The nanobody covered a patch of a bacterial quinol monooxygenase where helices lie beside a beta strand. The helices offered phenylalanines flanked by acidic and polar side chains, while the strand offered leucines and backbone groups available for hydrogen bonding.

Target sequence: MKKETIFNLAILEAKAGQQDQLRDALRALVPFTRQEAGCLDYTLFELADKPGTFYMRESFRDQAALDAHFRMPYFKAFEKRFDELLARPLQLVGLKEVP

Starting nanobody: EVQLVESGGGLVQPGGSLRLSCAASGRTLSSFSMAWYRQAPGKGRELVAGINQSGRTVYADSVKGRFTISRDNAKNTLYLQMNSLRPEDTAVYYCAATRFYATSRRGYYPEYFAYWGQGTLVTVSS

The predicted pose of the binder on its target:
């Protein structure tokens, strides 16, 4: 497996009435994710002009680190709430760093 | 810029087995929810099985217990093990990938999938 840094932008849009719950759920992920050995960046943003829509800027040291993140118990617990919290499926946008 | 190439299709007798493979290039599969779809002659494309980024799977009722979807991220390959094949499983099988994180059948609507293979034919006949 190649050891390339993975950069993603995760896009999450709350269902009507779930904006605060989604915000809280995303905030709760941040400290746990940042303690993962393979996590290089995990920064939560809310769109300034569209409250209730969030961007998670994330990077992991390689694909194995990202795979491990998706298997963490706190992430799986959040995953079970996607139908409750999200207006549409979470989108992962892959990025390449432009040095 | 994911490229998907299916293989493993063929002619098989009822009750037989086949393993389909979908090789991906361009990007690693672990960032995608992946699915197998099939399309029989004169019918629409239907979801067969899906596997998301965390390994959570879904199956069409008609294949549950007979088909198993899996992925090998080290080989960048998606698989469909098809057992106890029936004539009604005859179709062109497509591998597909989406950046959306699917957790239920609603996440596997074909419209969400930007990347599709060209398909591999499976024929189940005596």
């Amino acid at each position: 497996m190649k050891k390339e840094t993975i950069f993603n932008l995760a896009i999450l849009e709350a269902k009507a009435g779930q904006q605060d719950q989604l915000r809280d759920a995303l905030r709760a992920l941040v400290p746990f994710t940042r303690q993962e050995a393979g996590c290089l960046d995990y920064t939560l943003f809310e769109l300034a002009d569209k409250p209730g829509t969030f961007y998670m800027r994330e990077s992991f040291r390689d694909q194995a680190a990202l795979d491990a993140h998706f298997r963490m118990p706190y992430f799986k617990a959040f995953e079970k709430r996607f139908d409750e919290l999200l207006a549409r499926p979470l989108q992962l946008v892959g990025l390449k760093e432009v040095p | 810029e994911v490229q998907l190439v299916e293989s493993g299709g063929g002619l098989v007798q009822p009750g037989g087995s086949l393993r389909l493979s979908c090789a991906a290039s361009g990007r690693t599969l672990s960032s995608f929810s992946m699915a197998w779809y099939r399309q029989a002659p004169g019918k629409g494309r239907e979801l067969v099985a899906g596997i998301n980024q965390s390994g959570r799977t879904v199956y069409a009722d008609s294949v549950k217990g007979r088909f198993t979807i899996s992925r090998d991220n080290a080989k960048n390959t998606l698989y469909l093990q098809m057992n106890s094949l029936r004539p009604e499983d005859t179709a062109v099988y497509y591998c597909a990938a989406t950046r959306f994180y699917a957790t239920s059948r609603r996440g596997y609507y074909p419209e969400y999938f930007a990347y599709w293979g060209q398909g591999t034919l499976v024929t189940v006949s005596s």

Nothing was measured at the bench: the structures and the effects on binding were all computed. Residues are numbered sequentially along each chain, without an antibody numbering scheme. Each mutant was made from the running best and compared with it.

## Mutant 1: positions 31 and 99

Changing serine 31 to aspartate and arginine 99 to lysine was predicted to weaken binding. In CDR1, Ser31 had grazed the target, whereas aspartate made no lasting contact. In CDR3, Arg99 had paired backbones with target Leu92 and rested against Leu92 and Val93, but lysine engaged target Gln91 instead. The two effects could not be separated, and the starting design stayed.

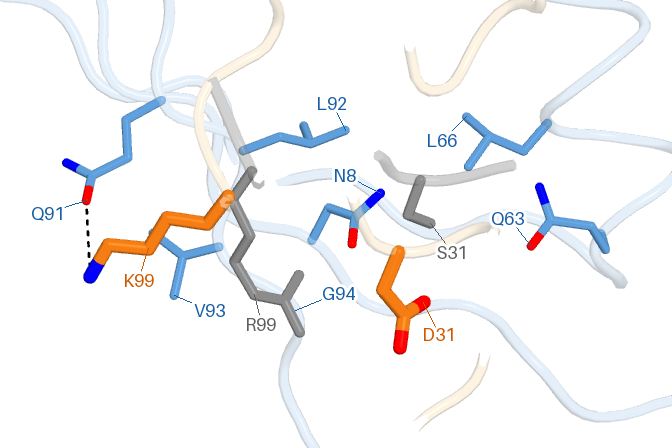
Serine 31 to aspartate and arginine 99 to lysine, with old side chains gray, new ones orange, and target residues including Gln63, Gln91 and Leu92 blue. The close-ups each come from a single predicted structure, whose polar contacts are dashed; the description keeps to bonds found in a majority of the models.

## Mutant 2: position 101

Tyrosine 101 to leucine was predicted to be neutral and was not kept. Both side chains at this CDR3 position nestled among target Phe70, Phe75, Glu79, Phe82 and Leu90, and the backbone hydrogen bond to Leu90 survived. The tyrosine's bond to Glu79 disappeared, suggesting that hydrophobic filling mattered more than the hydroxyl.

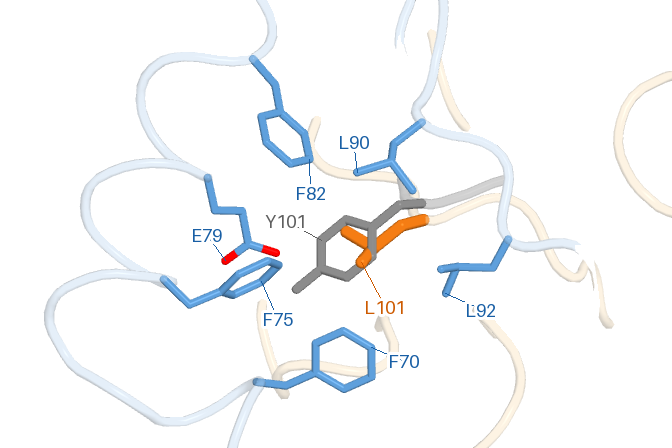
Tyrosine 101 to leucine among target Phe70, Phe75, Glu79 and Phe82.

## Mutant 3: position 99

The calculation favored arginine 99 to glutamate, which became the running best. Glutamate retained the backbone pairing with target Leu92, gave up arginine's other contacts there, and hydrogen-bonded to the backbone of target Gly94. Elsewhere, binder Arg56 formed a salt bridge with target Glu79, while binder Thr28, Asn52 and Ser54 lost hydrogen bonds. Those same shifts had accompanied mutant 1, so the altered grip on the strand seemed the likelier explanation.

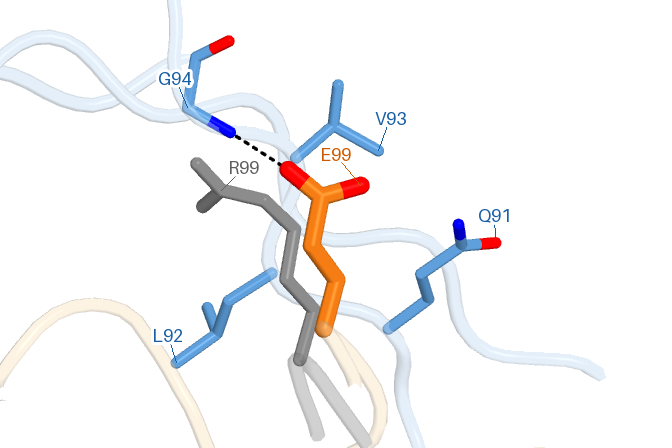
Arginine 99 to glutamate beside target Gln91, Leu92, Val93 and Gly94.

## Mutant 4: position 113

Phenylalanine 113 to methionine was predicted to be harmless, with no gain. Neither side chain at this CDR3 position made steady contact with the target, and the running best kept phenylalanine.

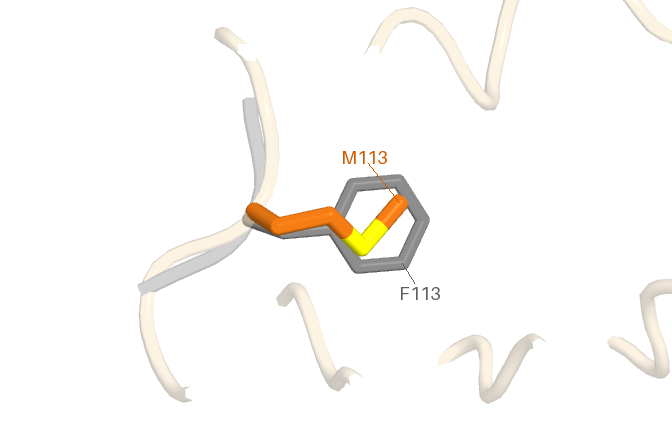
Phenylalanine 113 to methionine, with no target residue near enough to draw.

## Mutant 5: position 102

With alanine 102 changed to leucine, the nanobody was predicted to bind better. Alanine had made no consistent contact, but the longer side chain reached from CDR3 to target Pro89, probably burying more nonpolar surface against the proline ring. Leu102 joined Glu99 in the running best.

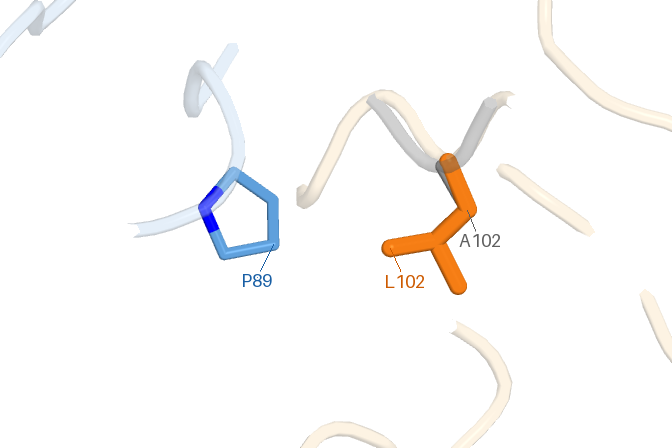
Alanine 102 to leucine next to target Pro89.

## Mutant 6: position 54

Serine 54 to isoleucine, in CDR2, was predicted to be harmful and was dropped. Both residues lay against target Phe70, but with isoleucine present, the binder's neighboring Gln53 lost contact with target Phe70 and Leu92. The branched side chain may have crowded the loop.

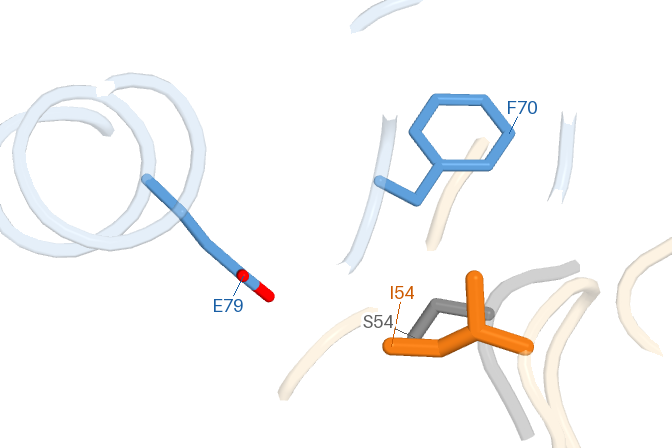
Serine 54 to isoleucine near target Phe70 and Glu79.

## Mutant 7: position 102

Leucine 102 to phenylalanine left predicted binding about the same. The ring covered target Pro89 as leucine had and found no new partner, so leucine was apparently large enough. It stayed in the running best.

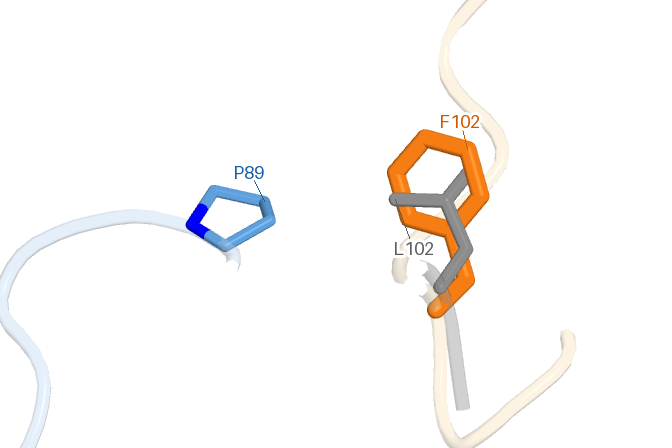
Leucine 102 to phenylalanine beside target Pro89.

## Mutant 8: positions 100 and 101

Together, phenylalanine 100 to aspartate and tyrosine 101 to histidine were predicted to be severely deleterious. Phe100 had leaned on target Pro89 and Gln91, and Tyr101 had filled the phenylalanine-lined pocket. The mutant docked differently, with Asp100 at target Gln91 and Val93 and His101 at target Gly94. Making both residues more polar probably removed the loop's hydrophobic anchor, and the pair was discarded.

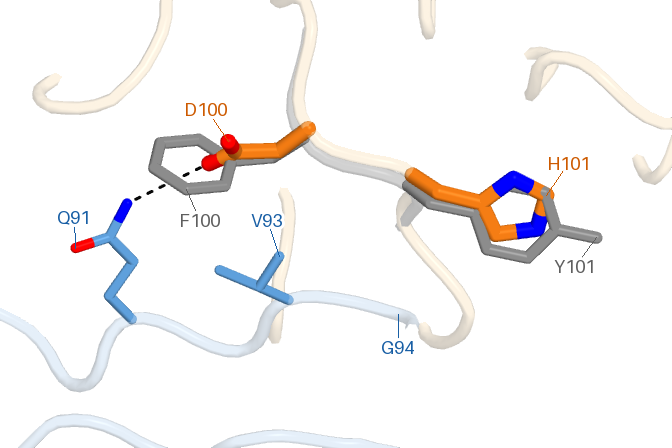
Phenylalanine 100 to aspartate and tyrosine 101 to histidine near target Gln91, Val93 and Gly94, with the old binder overlaid on the new pose.

## Mutant 9: position 98

The calculation was indifferent to threonine 98 to serine, so threonine remained. This CDR3 position had no stable target contact either way. Binder Glu99 lost its bond to target Gly94, a hint that this bond alone did not explain mutant 3.

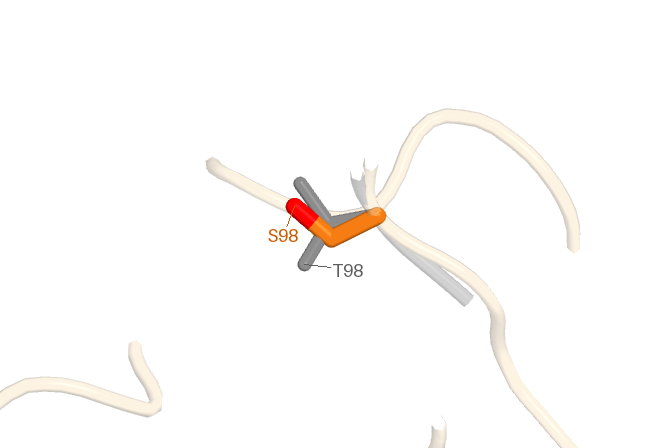
Threonine 98 to serine, with no target residue close enough to show.

## Mutant 10: position 30

Serine 30 to tyrosine was predicted to be neutral and was not adopted. This CDR1 residue exchanged a hydrogen bond to target Gln63 for packing against it, while binder Glu99 gained a bond to target Gln91. The trades appeared to balance.

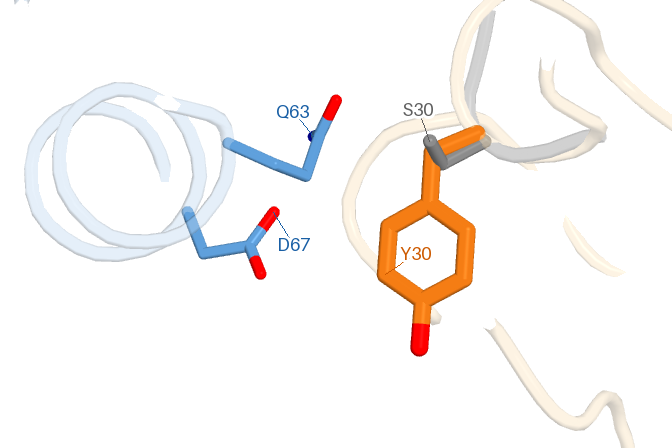
Serine 30 to tyrosine near target Gln63 and Asp67.

## Mutant 11: positions 101 and 113

Combining tyrosine 101 to phenylalanine with phenylalanine 113 to methionine was predicted to strengthen binding, and both entered the running best. Phe101 lost the hydroxyl's bond to target Glu79 but kept the other pocket contacts and added target Leu92. Binder Thr28 and Ser30 gained contacts around target Gln63, Leu66 and Asp67, while binder Arg56 lost its salt bridge.

Met113 made no steady contact and had been neutral alone in an earlier background. That pointed to Phe101, whose nonpolar ring plausibly suited this greasy pocket.

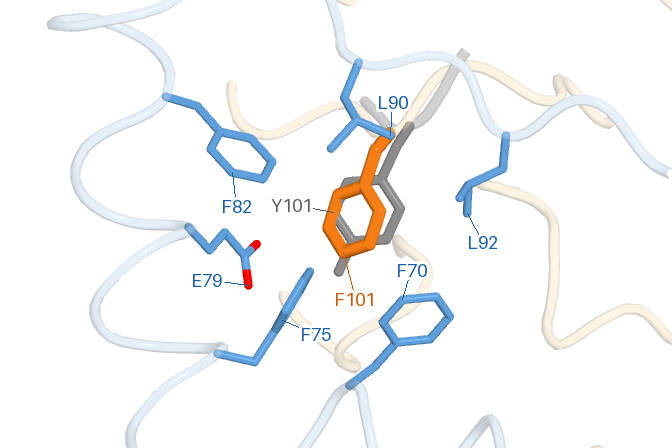
Tyrosine 101 to phenylalanine among target Phe70, Phe75, Phe82, Leu90 and Leu92.

## Mutant 12: position 56

Arginine 56 to lysine was predicted to be harmless but was not retained. Both side chains only brushed target Glu79 from CDR2, so the swap preserved the charge and had little to disturb.

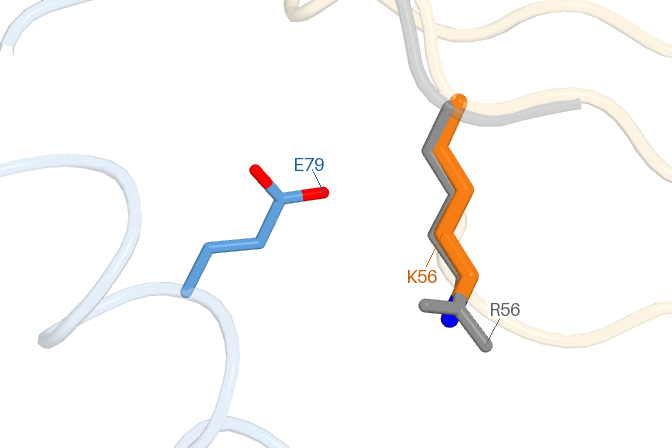
Arginine 56 to lysine near target Glu79.

## Mutant 13: position 99

Shortening glutamate 99 to aspartate made no appreciable difference to predicted binding. Aspartate kept the backbone pairing with target Leu92 and engaged target Gln91, which seemingly offset the lost packing on Leu92 and Val93 and the lost bond to Gly94. Glutamate stayed.

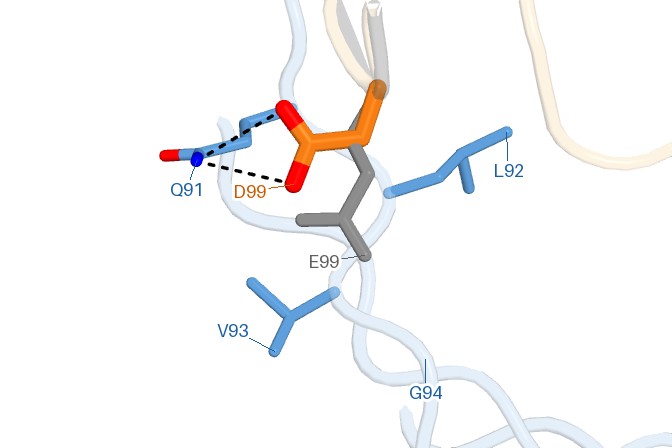
Glutamate 99 to aspartate along target Gln91, Leu92, Val93 and Gly94.

## Mutant 14: positions 100 and 112

The mutant carrying phenylalanine 100 to isoleucine and tyrosine 112 to isoleucine was predicted to bind worse and was set aside. Ile100 still touched target Pro89 and Gln91, but Ile112 lost tyrosine's contact with Pro89, and binder Leu102 also came away from it. The CDR3 cluster around the proline apparently loosened, though neither mutation was tested alone.

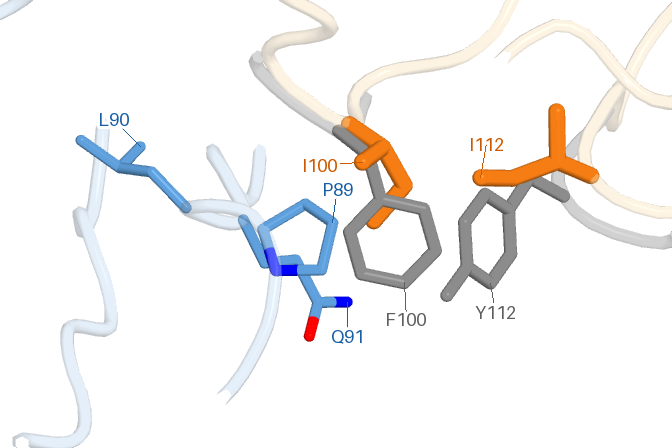
Phenylalanine 100 to isoleucine and tyrosine 112 to isoleucine near target Pro89, Leu90 and Gln91.

## Mutant 15: positions 54 and 103

Serine 54 to phenylalanine plus threonine 103 to lysine was strongly disfavored by the calculation, and neither was kept. Ser54 had touched target Phe70 and hydrogen-bonded to Glu79, while Thr103 had sat against target Glu79 and Phe82. The mutant could not be placed reliably on the target, so crowding by the larger side chains was only a guess.

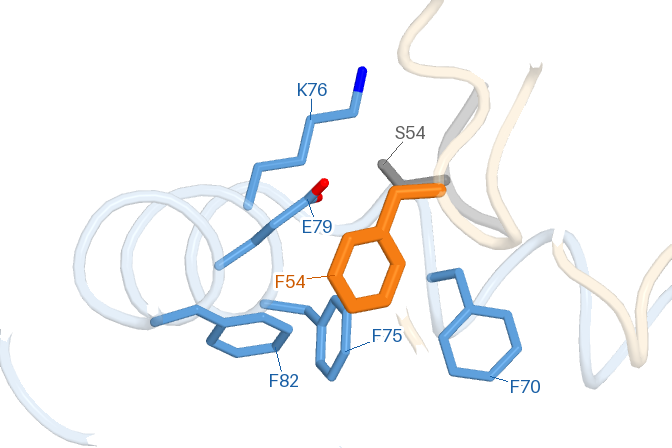
Serine 54 to phenylalanine near target Phe70, Phe75 and Glu79, with the mutant overlaid on the earlier pose.

## Mutant 16: position 54

Trimming serine 54 to alanine was predicted to weaken binding, so serine stayed. Alanine still met target Phe70 but had no hydroxyl for target Glu79, and binder Ser30, Ser31 and Asn73 also lost contacts. Excess bulk could not explain this, which suggested that serine's polarity mattered too.

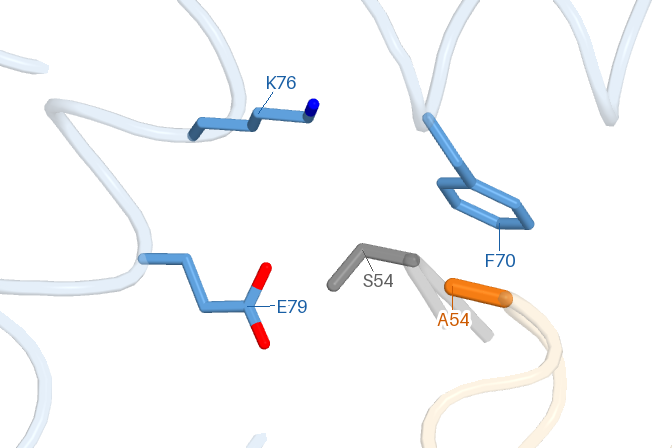
Serine 54 to alanine beside target Phe70, Lys76 and Glu79.

## Mutant 17: positions 30 and 100

Serine 30 to glutamate with phenylalanine 100 to glycine was predicted to be very harmful. Serine's hydrogen bonds to target Gln63 and Asp67 gave way to a carboxylate close to the negatively charged Asp67. Glycine gave up the ring's packing against target Pro89 and Gln91. Charge repulsion and lost packing could both have contributed, and the running best was unchanged.

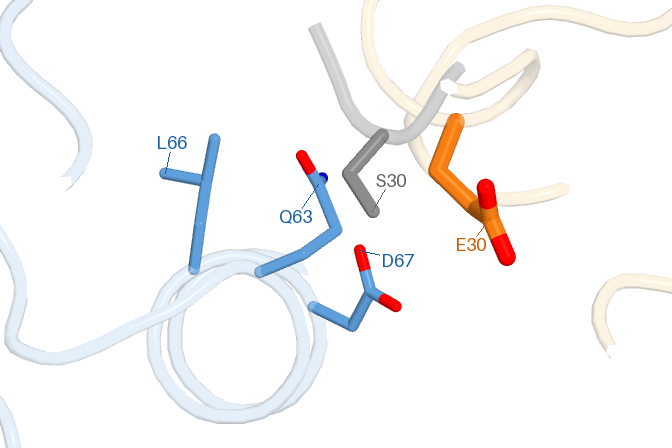
Serine 30 to glutamate near target Gln63, Leu66 and Asp67.

## Mutant 18: position 54

With serine 54 changed to leucine, the nanobody was predicted to bind far worse, and the mutation was dropped. Leucine touched target Phe70, Phe75 and Glu79 but lost serine's hydrogen bond. Binder Arg56 and Thr103 gained polar contacts, while binder Ser30, Ser31 and Gln53 lost interactions. Accommodating leucine may have shifted the wider interface at a cost the new contacts could not repay.

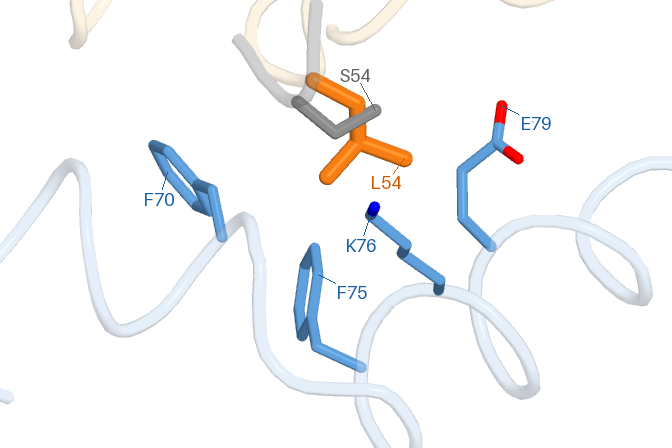
Serine 54 to leucine among target Phe70, Phe75, Lys76 and Glu79.

## Mutant 19: positions 30 and 101

The calculation heavily disfavored serine 30 to histidine combined with phenylalanine 101 to proline, and the pair was rejected. No trustworthy pose emerged, so the new contacts were unknown. Proline lacks both an aromatic ring for the pocket and a backbone NH to offer target Leu90, making it a plausible culprit, but histidine could also have disrupted serine's bonds to target Gln63 and Asp67.

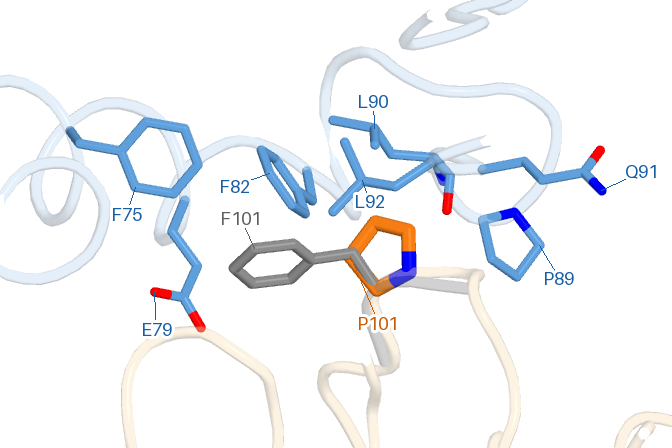
Phenylalanine 101 to proline near target Phe75, Phe82 and Leu90, with the mutant overlaid on the earlier pose.

## The overall best and what the predictions favored

Mutant 11 was the overall best and was predicted to bind far better than the start. It carried arginine 99 to glutamate, tyrosine 101 to phenylalanine, alanine 102 to leucine and phenylalanine 113 to methionine, and its interface was modelled with confidence.

Final nanobody: EVQLVESGGGLVQPGGSLRLSCAASGRTLSSFSMAWYRQAPGKGRELVAGINQSGRTVYADSVKGRFTISRDNAKNTLYLQMNSLRPEDTAVYYCAATEFFLTSRRGYYPEYMAYWGQGTLVTVSS

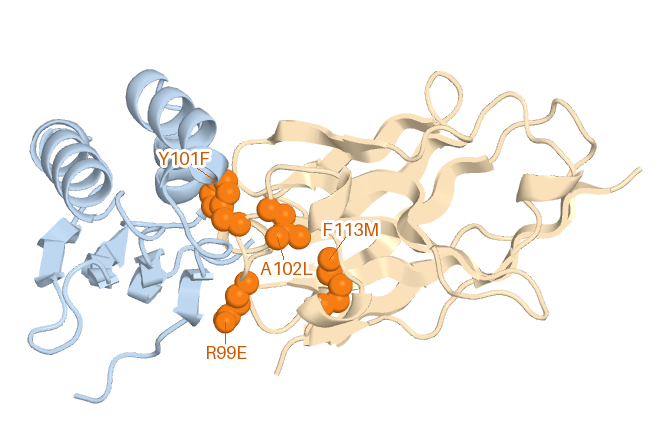
The whole final complex, with the target pale blue, the binder pale orange, and side chains that differ from the start as orange spheres.

The predictions favored a CDR3 that paired its backbone with target Leu90 and Leu92 and filled the adjacent pocket from binder position 101. Phenylalanine appeared best there, with tyrosine and leucine workable. At binder position 99, either acidic residue served, and glutamate beat arginine. Target Pro89 was well covered by binder Phe100 and Tyr112 together with leucine or phenylalanine at 102.

Against the helices, the predictions favored a small, polar serine at binder position 54, where alanine, isoleucine and leucine all fared worse. Binder position 30 accepted serine or tyrosine, and conservative single changes at 56, 98 and 113 mattered little. The clearest thing to avoid was hydrophobic bulk at 54. The double mutants also cautioned, less specifically, against placing an acid beside target Asp67, stripping the binder's aromatics from around target Pro89, and putting histidine or proline at binder position 101.